# An antibody Fv against a bacterial acid phosphatase

The binder, an antibody Fv, covers a surface of bacterial acid phosphatase where two helices form a partly hydrophobic patch. Beside them, loops and a strand display acidic side chains and arginines.

Target sequence: MSVPRLIVFDLDFTLWDCGGVWCDCLCPPFRVQEQRIEDATGRLVRLYDDVHAILKHCDDQVISIALASRTEQPGWARELLTHLEITERFAYAEIYPSSKLRHFAALQQASGIAYEDMLFFDDEMRNIDEVGGLGVTSVFVREGLTAELFHASLNRFAEHRRCDPA

Starting design: VH: QVQLVQSGAEVVKPGASVKVSCKASGYNITVYRLHWVRQAPGQGLEWIGSILKGFDYTNYAQKFQGRATLTVDTSISTAYMELSRLRSDDTAVYYCTRKGYGSSYYLGVWGKGTTVTVSS VL: DIVMTQTPLSLSVTPGQPASISCKSSQSLLQSYANDLFSWYLQKPGQSPQSLIYKASNRVSGVPDRFSGSGSGTDFTLKISRVEAEDVGVYYCGQKDNAPFTFGSGTKVEIK

This is the structural model for those sequences.
Amino acid sequence: MSVPRLIVFDLDFTLWDCGGVWCDCLCPPFRVQEQRIEDATGRLVRLYDDVHAILKHCDDQVISIALASRTEQPGWARELLTHLEITERFAYAEIYPSSKLRHFAALQQASGIAYEDMLFFDDEMRNIDEVGGLGVTSVFVREGLTAELFHASLNRFAEHRRCDPA
Amino acid sequence: QVQLVQSGAEVVKPGASVKVSCKASGYNITVYRLHWVRQAPGQGLEWIGSILKGFDYTNYAQKFQGRATLTVDTSISTAYMELSRLRSDDTAVYYCTRKGYGSSYYLGVWGKGTTVTVSS
Amino acid sequence: DIVMTQTPLSLSVTPGQPASISCKSSQSLLQSYANDLFSWYLQKPGQSPQSLIYKASNRVSGVPDRFSGSGSGTDFTLKISRVEAEDVGVYYCGQKDNAPFTFGSGTKVEIK
């Protein structure tokens, strides 16, 4: 069964929930108390329930992972990743405002991995459509990434490879 | 339909261990997080931990760290909770539970519970 | 740990009358697009818990519309508009925002 050589994650509403808003709508400074991350207005930032398990699984299977985020506040996103203690899990992190076509061009150049060997998760259909047009197996996420969706998406990746070998 | 079927009541002595089983049917046990919750007589509910077997991911409440062990045998779709060094205050009904079907963020499927009595 | 405080601890209600149960969390629970981690459960005599309300206000499929949940942040309320005999049991609030997941001490509802 074909396995992705790179799995790319969006941040907002895919890996983390920033109190119901995009992370660039938060109000710094960020405060960490007893494993709770809050902005100045009391909005909680946390990973979705299955995310730690998914990231651990990628590490256990020696699958490289990356971030692709369009956030207007790259510095805040990187600070939150540090507080969540997951920064070092990602081989690549493309975090800046732009079409995600730019993010994926940078990821391909840095990794040397073909688009057809990538699996991508994002909560916005425009990103799914655009990145999918590159040949990346792109999966729409509703209400955060779950273990069951991640597992099903590995199967979809394998099926996509068999149906489109060229 | 999703079901969780638990093993029968146990009477054990202080200092011993107990292993409670929870057989899952109607879904893939490896890709859904399974939680364990207990209820001492006349008391409320207490979370012990959770396991997501297909991802080798297990969490414990700090109170149970080092005493509780959660495992899954995928070949028979059965989860286990083992609790060691039992004390009289471990007497409780032990439940396995998972999230409800669909977009649920609640514990919607519960086993019927396994009564564990720690008696000298 | 997040402490969930329920009031009252017990309630004796004449059939057909309303009932109201309060739950307060020691910390503000997440108000999010994807995850409102506050839930209400009912444990009928001799049974395992069953879910009633999730995301503070959403009824689980099959729960009668006489049950309604409200609240946000630290203050949550479960209301039963017309208590029936089948509603007897212990009601628990619970949160999954932060491990360990925690529950209220329960509110016992009895028919008078």
């Amino acid at each position: 069964m074909s396995v992705p050589r790179l799995i790319v994650f969006d941040l907002d509403f895919t890996l983390w929930d920033c109190g119901g808003v995009w992370c660039d709508c938060l109000c710094p400074p960020f405060r960490v108390q007893e494993q709770r991350i809050e902005d100045a207005t009391g909005r909680l930032v946390r990973l979705y329930d299955d995310v730690h398990a998914i990231l651990k699984h990628c590490d256990d299977q020696v699958i490289s992972i990356a971030l692709a985020s369009r956030t207007e506040q790259p510095g805040w996103a990187r600070e939150l990743l540090t507080h969540l203690e997951i920064t070092e899990r990602f081989a690549y992190a493309e975090i800046y405002p732009s079409s995600k076509l730019r993010h994926f061009a940078a990821l391909q150049q840095a990794s040397g991995i073909a688009y057809e060997d990538m699996l991508f998760f994002d909560d916005e259909m425009r990103n799914i459509d655009e990145v999918g047009g590159l040949g990346v197996t792109s999966v729409f996420v509703r209400e955060g990434l779950t273990a069951e969706l991640f597992h099903a998406s590995l199967n979809r990746f394998a099926e996509h490879r068999r149906c489109d070998p060229a | 339909q999703v079901q969780l079927v638990q093993s029968g009541a146990e009477v054990v002595k202080p200092g011993a261990s107990v292993k409670v089983s929870c057989k899952a049917s109607g879904y893939n046990i490896t890709v859904y997080r399974l939680h364990w919750v207990r209820q001492a007589p006349g008391q409320g509910l207490e979370w012990i931990g959770s396991i997501l077997k297909g991802f080798d991911y297990t969490n414990y409440a700090q109170k149970f760290q080092g005493r509780a062990t959660l495992t899954v045998d995928t070949s028979i779709s059965t989860a286990y909770m083992e609790l060691s060094r039992l004390r009289s205050d471990d007497t409780a009904v032990y439940y396995c539970t998972r999230k409800g079907y669909g977009s649920s963020y609640y514990l919607g499927v519960w086993g019927k519970g396994t009564t564990v009595t720690v008696s000298s | 740990d997040i402490v969930m405080t329920q009031t009252p601890l017990s309630l004796s209600v004449t059939p057909g009358q309303p009932a109201s149960i309060s739950c307060k969390s020691s910390q503000s629970l997440l108000q999010s697009y994807a995850n409102d981690l506050f839930s209400w459960y009912l444990q009928k005599p001799g049974q395992s818990p069953q879910s009633l309300i999730y995301k503070a206000s959403n009824r689980v499929s099959g729960v009668p519309d006489r049950f309604s949940g409200s609240g946000s942040g630290t203050d949550f309320t479960l209301k039963i508009s017309r208590v029936e005999a089948e509603d007897v049991g212990v009601y628990y609030c619970g949160q999954k925002d932060n491990a360990p997941f925690t529950f209220g001490s329960g509110t016992k509802v009895e028919i008078k």

Every structure and outcome here comes from comparing computed models of the interface, with nothing measured. Numbering is sequential along each chain. Binder residues are marked VH or VL, and unmarked residues belong to the target.

## CDR-L1, CDR-H1 and CDR-H3

What does VL Leu30Lys do to a contact with target Leu44 and Arg46? Predicted affinity stays about the same, and the change is not kept. Lysine only grazes Arg43 and Leu44, while VL Asn35 loses its packing, suggesting that these contacts contribute little here.

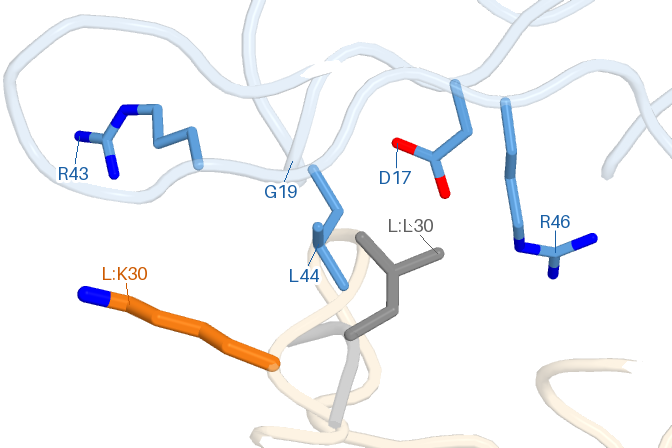
VL Leu30Lys, with the old side chain gray, the new one orange, and target residues including Arg43, Leu44 and Arg46 blue. Only one of the repeated predictions is pictured each time, with dashes for its possible hydrogen bonds; the discussion ignores those that don't recur across predictions.

How does VH Tyr32Phe + VH Ser103Asn + VL Ser32Tyr + VL Tyr33Phe fare? Beforehand, VH Tyr32 rests on Glu148, VH Ser103 brushes Glu143, VL Ser32 hydrogen-bonds to Asp17, and VL Tyr33 skims Asp17 and Gly20. The combination is expected to enhance affinity and becomes the best design so far.

VH Asn103 lies against Tyr48 and hydrogen-bonds to the backbone of Glu143 and Gly144, while the VH Gly102 backbone bonds to Glu148. VH Phe32 still meets Glu148, VL Tyr32 meets Arg43, and VL Phe33 has no stable contact. Asparagine's longer reach may help, but no change is isolated.

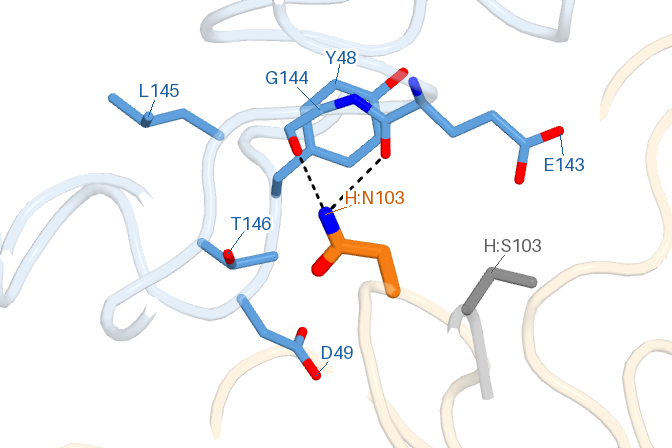
VH Ser103Asn near target Tyr48, Glu143 and Gly144, with the old binder laid onto the new pose.

What follows from VL Tyr32Phe, which removes the hydroxyl from the ring lying on Arg43? Expected affinity is essentially unchanged, so tyrosine stays. Phenylalanine covers Thr41, Gly42 and Arg43, so the ring seems sufficient in this setting.

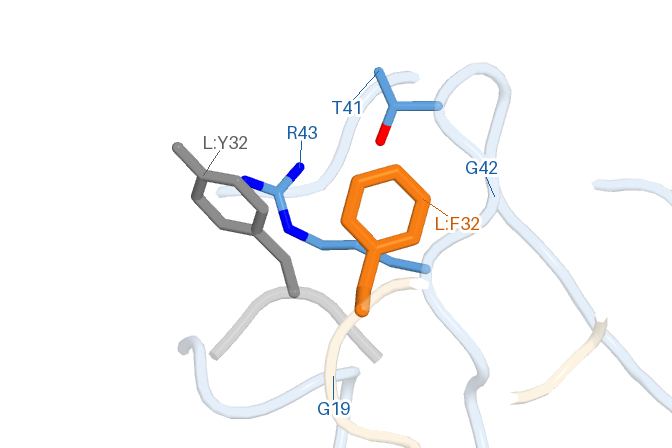
VL Tyr32Phe beside target Thr41, Gly42 and Arg43.

What happens when VL Asp36Leu removes a negative charge close to the similarly charged Asp17? This is expected to reduce affinity and is set aside. Leucine finds no lasting partner, and although the VL Asn35 backbone bonds to Arg46, VL Asp97 loses its salt bridge to Arg36. That loss may outweigh any relief of repulsion in this design.

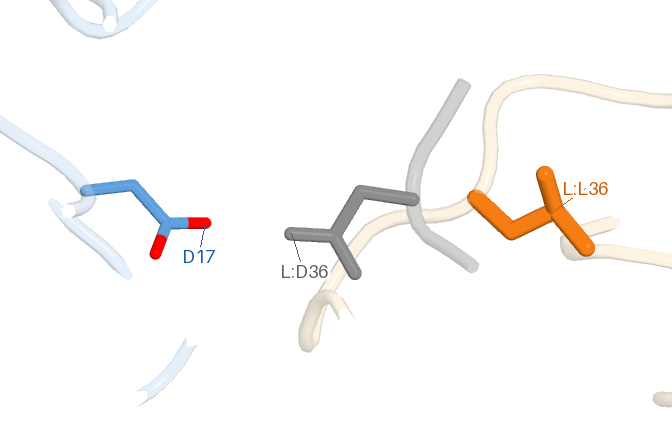
VL Asp36Leu beside target Asp17.

How does VL Asn35Lys affect a position that now has no stable target contact? The change is expected to enhance affinity and is carried forward. Lysine makes no lasting contact either, so the effect is probably indirect. VL Leu30 regains Arg46, and VL Tyr32 leaves Arg43 to lie against Asp17 and hydrogen-bond to Arg46.

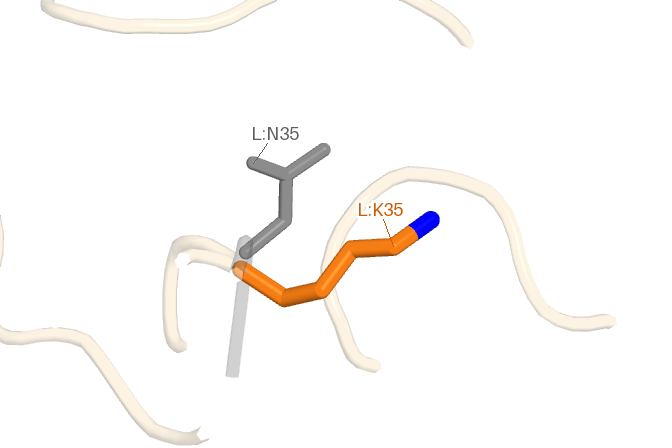
VL Asn35Lys, with no target residue close enough to draw.

What comes of VH Tyr101Ser + VL Leu30Gly + VL Asp36Leu? VH Tyr101 grazes Glu148, VL Leu30 rests on Arg36 and Arg46, and VL Asp36 has no regular partner. Affinity is expected to fall sharply, and the set is dropped.

VL Gly30 just reaches Leu44, and the other new residues hold no contact. VH Tyr105 gains a hydrogen bond to Glu143, but CDR-H3 loses hydrogen bonds to Glu148 and Gly144 and its packing against Asp49. Disturbance of that loop is a plausible cause.

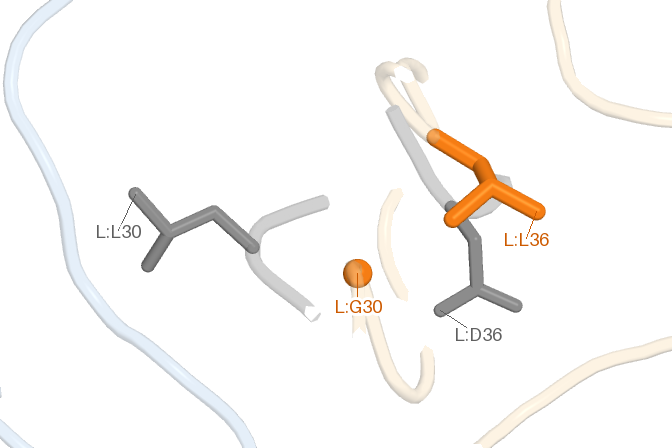
VL Leu30Gly + VL Asp36Leu, with the old binder laid onto the new pose and no target residue close enough to draw.

## CDR-H2 and the surrounding loops

How does the interface respond to VH Phe55Ile + VH Tyr57Gly? VH Phe55 spans both helices, touching Ala53, Ile54, His57, Ala147 and Phe150, while VH Tyr57 covers His52 and Ala53. The pair is expected to reduce affinity greatly and is discarded. The binder can no longer be placed reliably, perhaps because two rings that cover the helices disappear together.

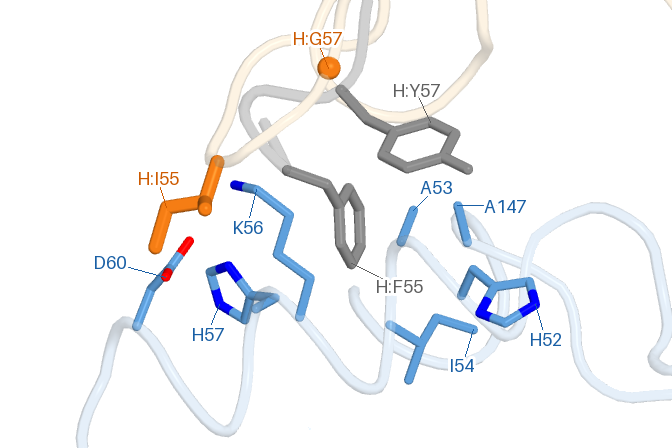
VH Phe55Ile + VH Tyr57Gly laid onto the earlier design's pose, near target His52, Ala53 and His57.

What about VL Leu30Ile + VL Asn98Ser, where leucine touches Arg36 and Arg46 and asparagine hydrogen-bonds to Arg46? A large reduction in affinity is expected, so neither is kept. Isoleucine sits on Leu44, serine only brushes Arg36, and VL Tyr32 lets go of Asp17 and Arg46. The combined losses around Arg46 may be responsible.

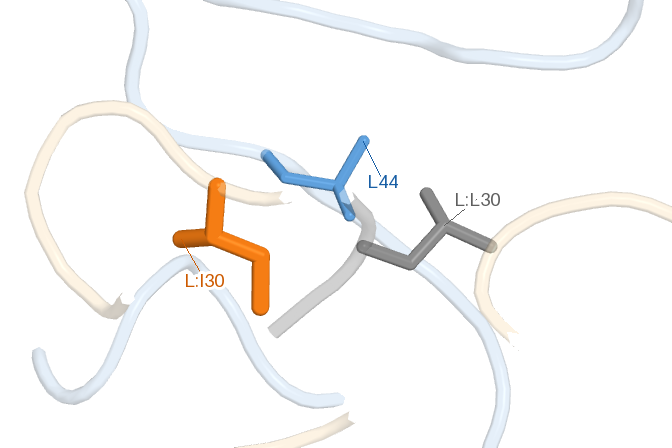
VL Leu30Ile beside target Leu44, with the old binder laid onto the new pose.

What does VH Asp56Ser do at a residue that has a backbone hydrogen bond with target Lys56? It is expected to reduce affinity, and aspartate stays. Serine hardly reaches the lysine, suggesting that the negative charge helps hold this contact.

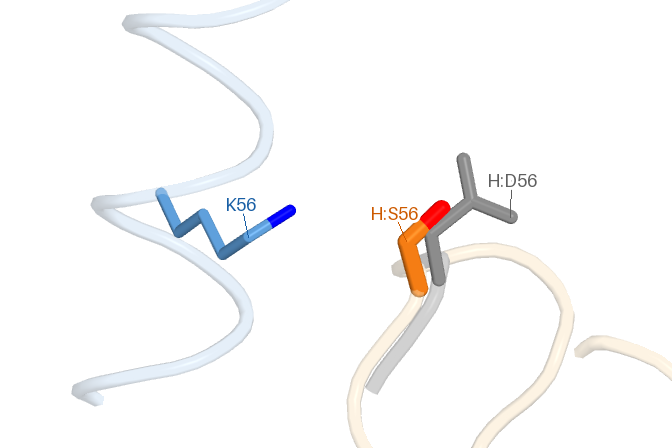
VH Asp56Ser beside target Lys56.

Where does VH Phe55Tyr + VH Tyr101Lys + VH Asn103Leu + VH Tyr105His lead? In order, the old residues touch the helical patch; Glu148, lightly; Tyr48, Glu143 and Gly144; and Asp49. This design is expected to reduce affinity severely and is not adopted. No dependable binding arrangement emerges. A hydroxyl in the hydrophobic patch or the loss of asparagine's hydrogen bonds could contribute, but the causes cannot be separated.

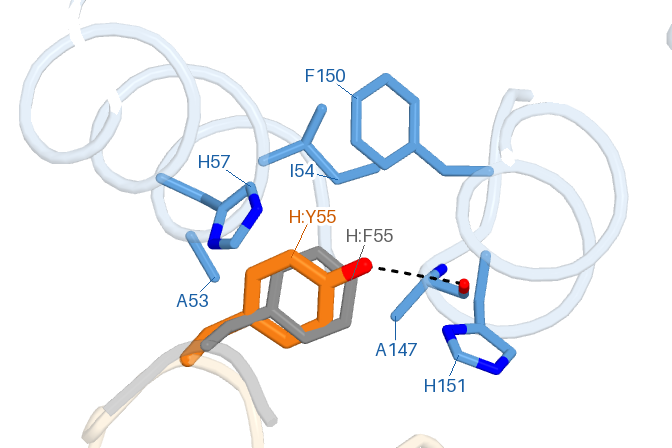
VH Phe55Tyr among target Ala53, Ile54, His57, Ala147 and Phe150.

## The rim and the helical patch

What results from VH Thr30Ala + VL Asp36Leu + VL Pro100Arg, all at positions without stable target contacts? Together they are expected to enhance affinity, giving the best design so far.

Of the new residues, only VL Leu36 reaches the target, grazing Asp17. Elsewhere CDR-L1 gains packing against Arg36, Gly42 and Leu44 while giving up contacts with Arg46. These shifts do not clearly explain the gain. Since VL Asp36Leu is unfavorable alone in an earlier design, its effect may depend on context or be outweighed here.

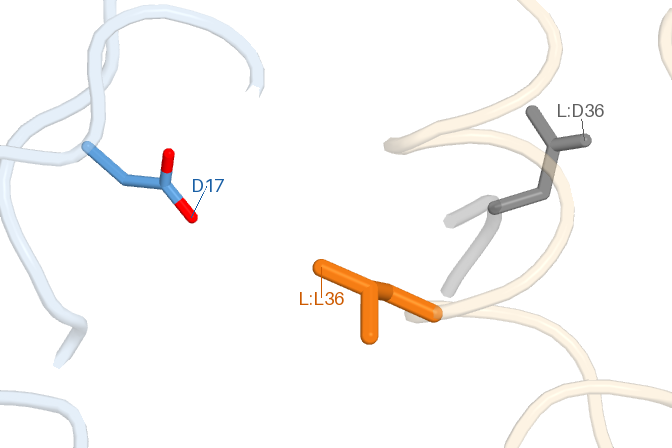
VL Asp36Leu near target Asp17.

How does VH Phe55Leu fare in place of the ring spanning the two helices? Expected affinity drops steeply, so phenylalanine remains. The model finds no trustworthy placement for the binder. This single change suggests that hydrophobicity alone is insufficient and that the patch needs phenylalanine's broad, flat shape.

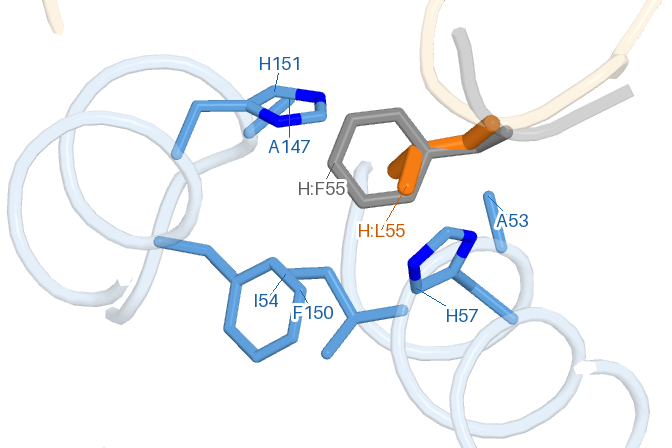
VH Phe55Leu among target Ala53, Ile54, His57, Ala147 and Phe150.

What is the effect of VH Lys53Ala + VL Leu30Gly, where lysine has no lasting contact and leucine lies on Gly42 and Arg43? The pair is expected to enhance affinity and is kept. Neither new residue holds a target contact, but VL Asp97 regains a salt bridge to Arg46, which may account for the gain. VL Gly30 also appears in a much poorer design, so it cannot take the credit alone.

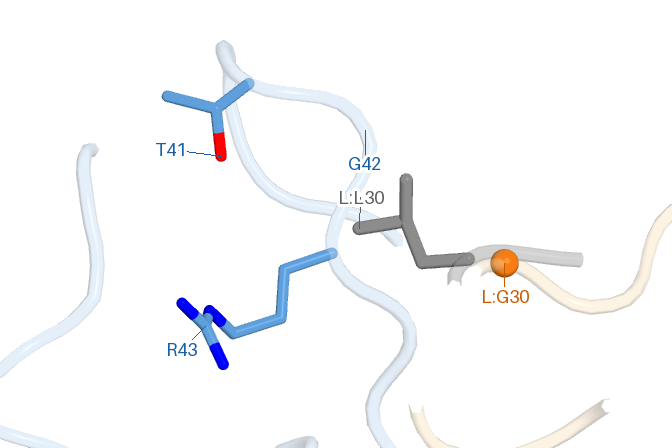
VL Leu30Gly near target Thr41, Gly42 and Arg43.

What happens with VH Phe55Met + VH Asn103Tyr + VL Leu36Arg + VL Lys55Ala? VH Phe55 covers the helical patch, VH Asn103 engages Tyr48, Glu143 and Gly144, VL Leu36 brushes Asp17, and VL Lys55 forms a salt bridge with Glu143. The set is expected to reduce affinity greatly and is left out. Its placement is too uncertain to read contacts from, possibly because the helices and the Glu143 loop lose partners at once.

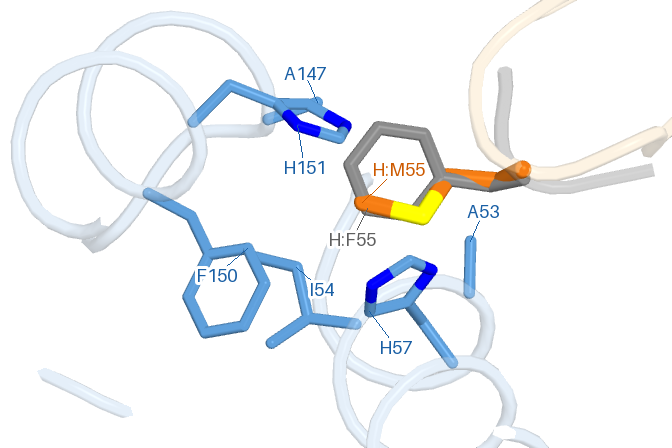
VH Phe55Met among target Ala53, Ile54, His57, Ala147 and Phe150.

## The whole interface

The best design overall carries VH Thr30Ala + Tyr32Phe + Lys53Ala + Ser103Asn and VL Leu30Gly + Ser32Tyr + Tyr33Phe + Asn35Lys + Asp36Leu + Pro100Arg. Together these changes are expected to enhance affinity greatly over the start, and the interface is modelled with confidence.

Final design: VH: QVQLVQSGAEVVKPGASVKVSCKASGYNIAVFRLHWVRQAPGQGLEWIGSILAGFDYTNYAQKFQGRATLTVDTSISTAYMELSRLRSDDTAVYYCTRKGYGNSYYLGVWGKGTTVTVSS VL: DIVMTQTPLSLSVTPGQPASISCKSSQSLGQYFAKLLFSWYLQKPGQSPQSLIYKASNRVSGVPDRFSGSGSGTDFTLKISRVEAEDVGVYYCGQKDNARFTFGSGTKVEIK

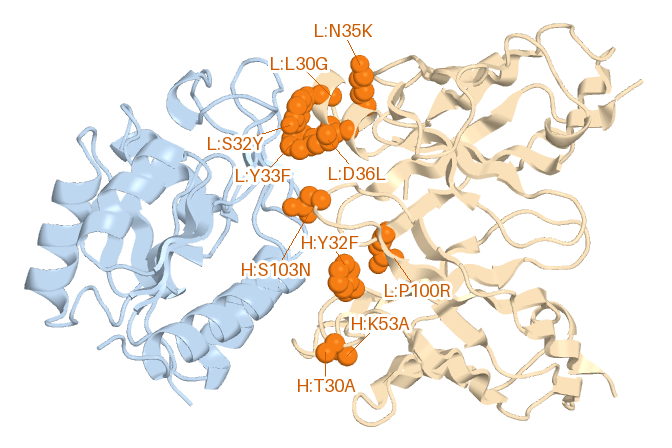
The final complex, with the target pale blue, the binder pale orange and side chains that differ from the start as orange spheres.

On the helices, the predictions favor phenylalanine at VH 55, flanked by VH Leu52 and VH Tyr57, with aspartate at VH 56. At VH 103 they favor designs with a small amide that can bond to the target backbone. Aromatic VL Tyr32 and VL Phe33 end up covering the surface around Asp17 and Gly19.

The favored design also matches charges: VH Arg33 with Asp50, VH Lys99 with Glu148, VL Lys55 with Glu143, VL Lys96 with Asp49, and VL Asp97 with Arg36 and Arg46, although none is tested alone.

The predictions argue against replacing VH Phe55, putting serine at VH 56, or stripping hydrogen bonds from CDR-H3. Changes at VL 30 and VL 36 have mixed outcomes and are best judged together with the changes that accompany them.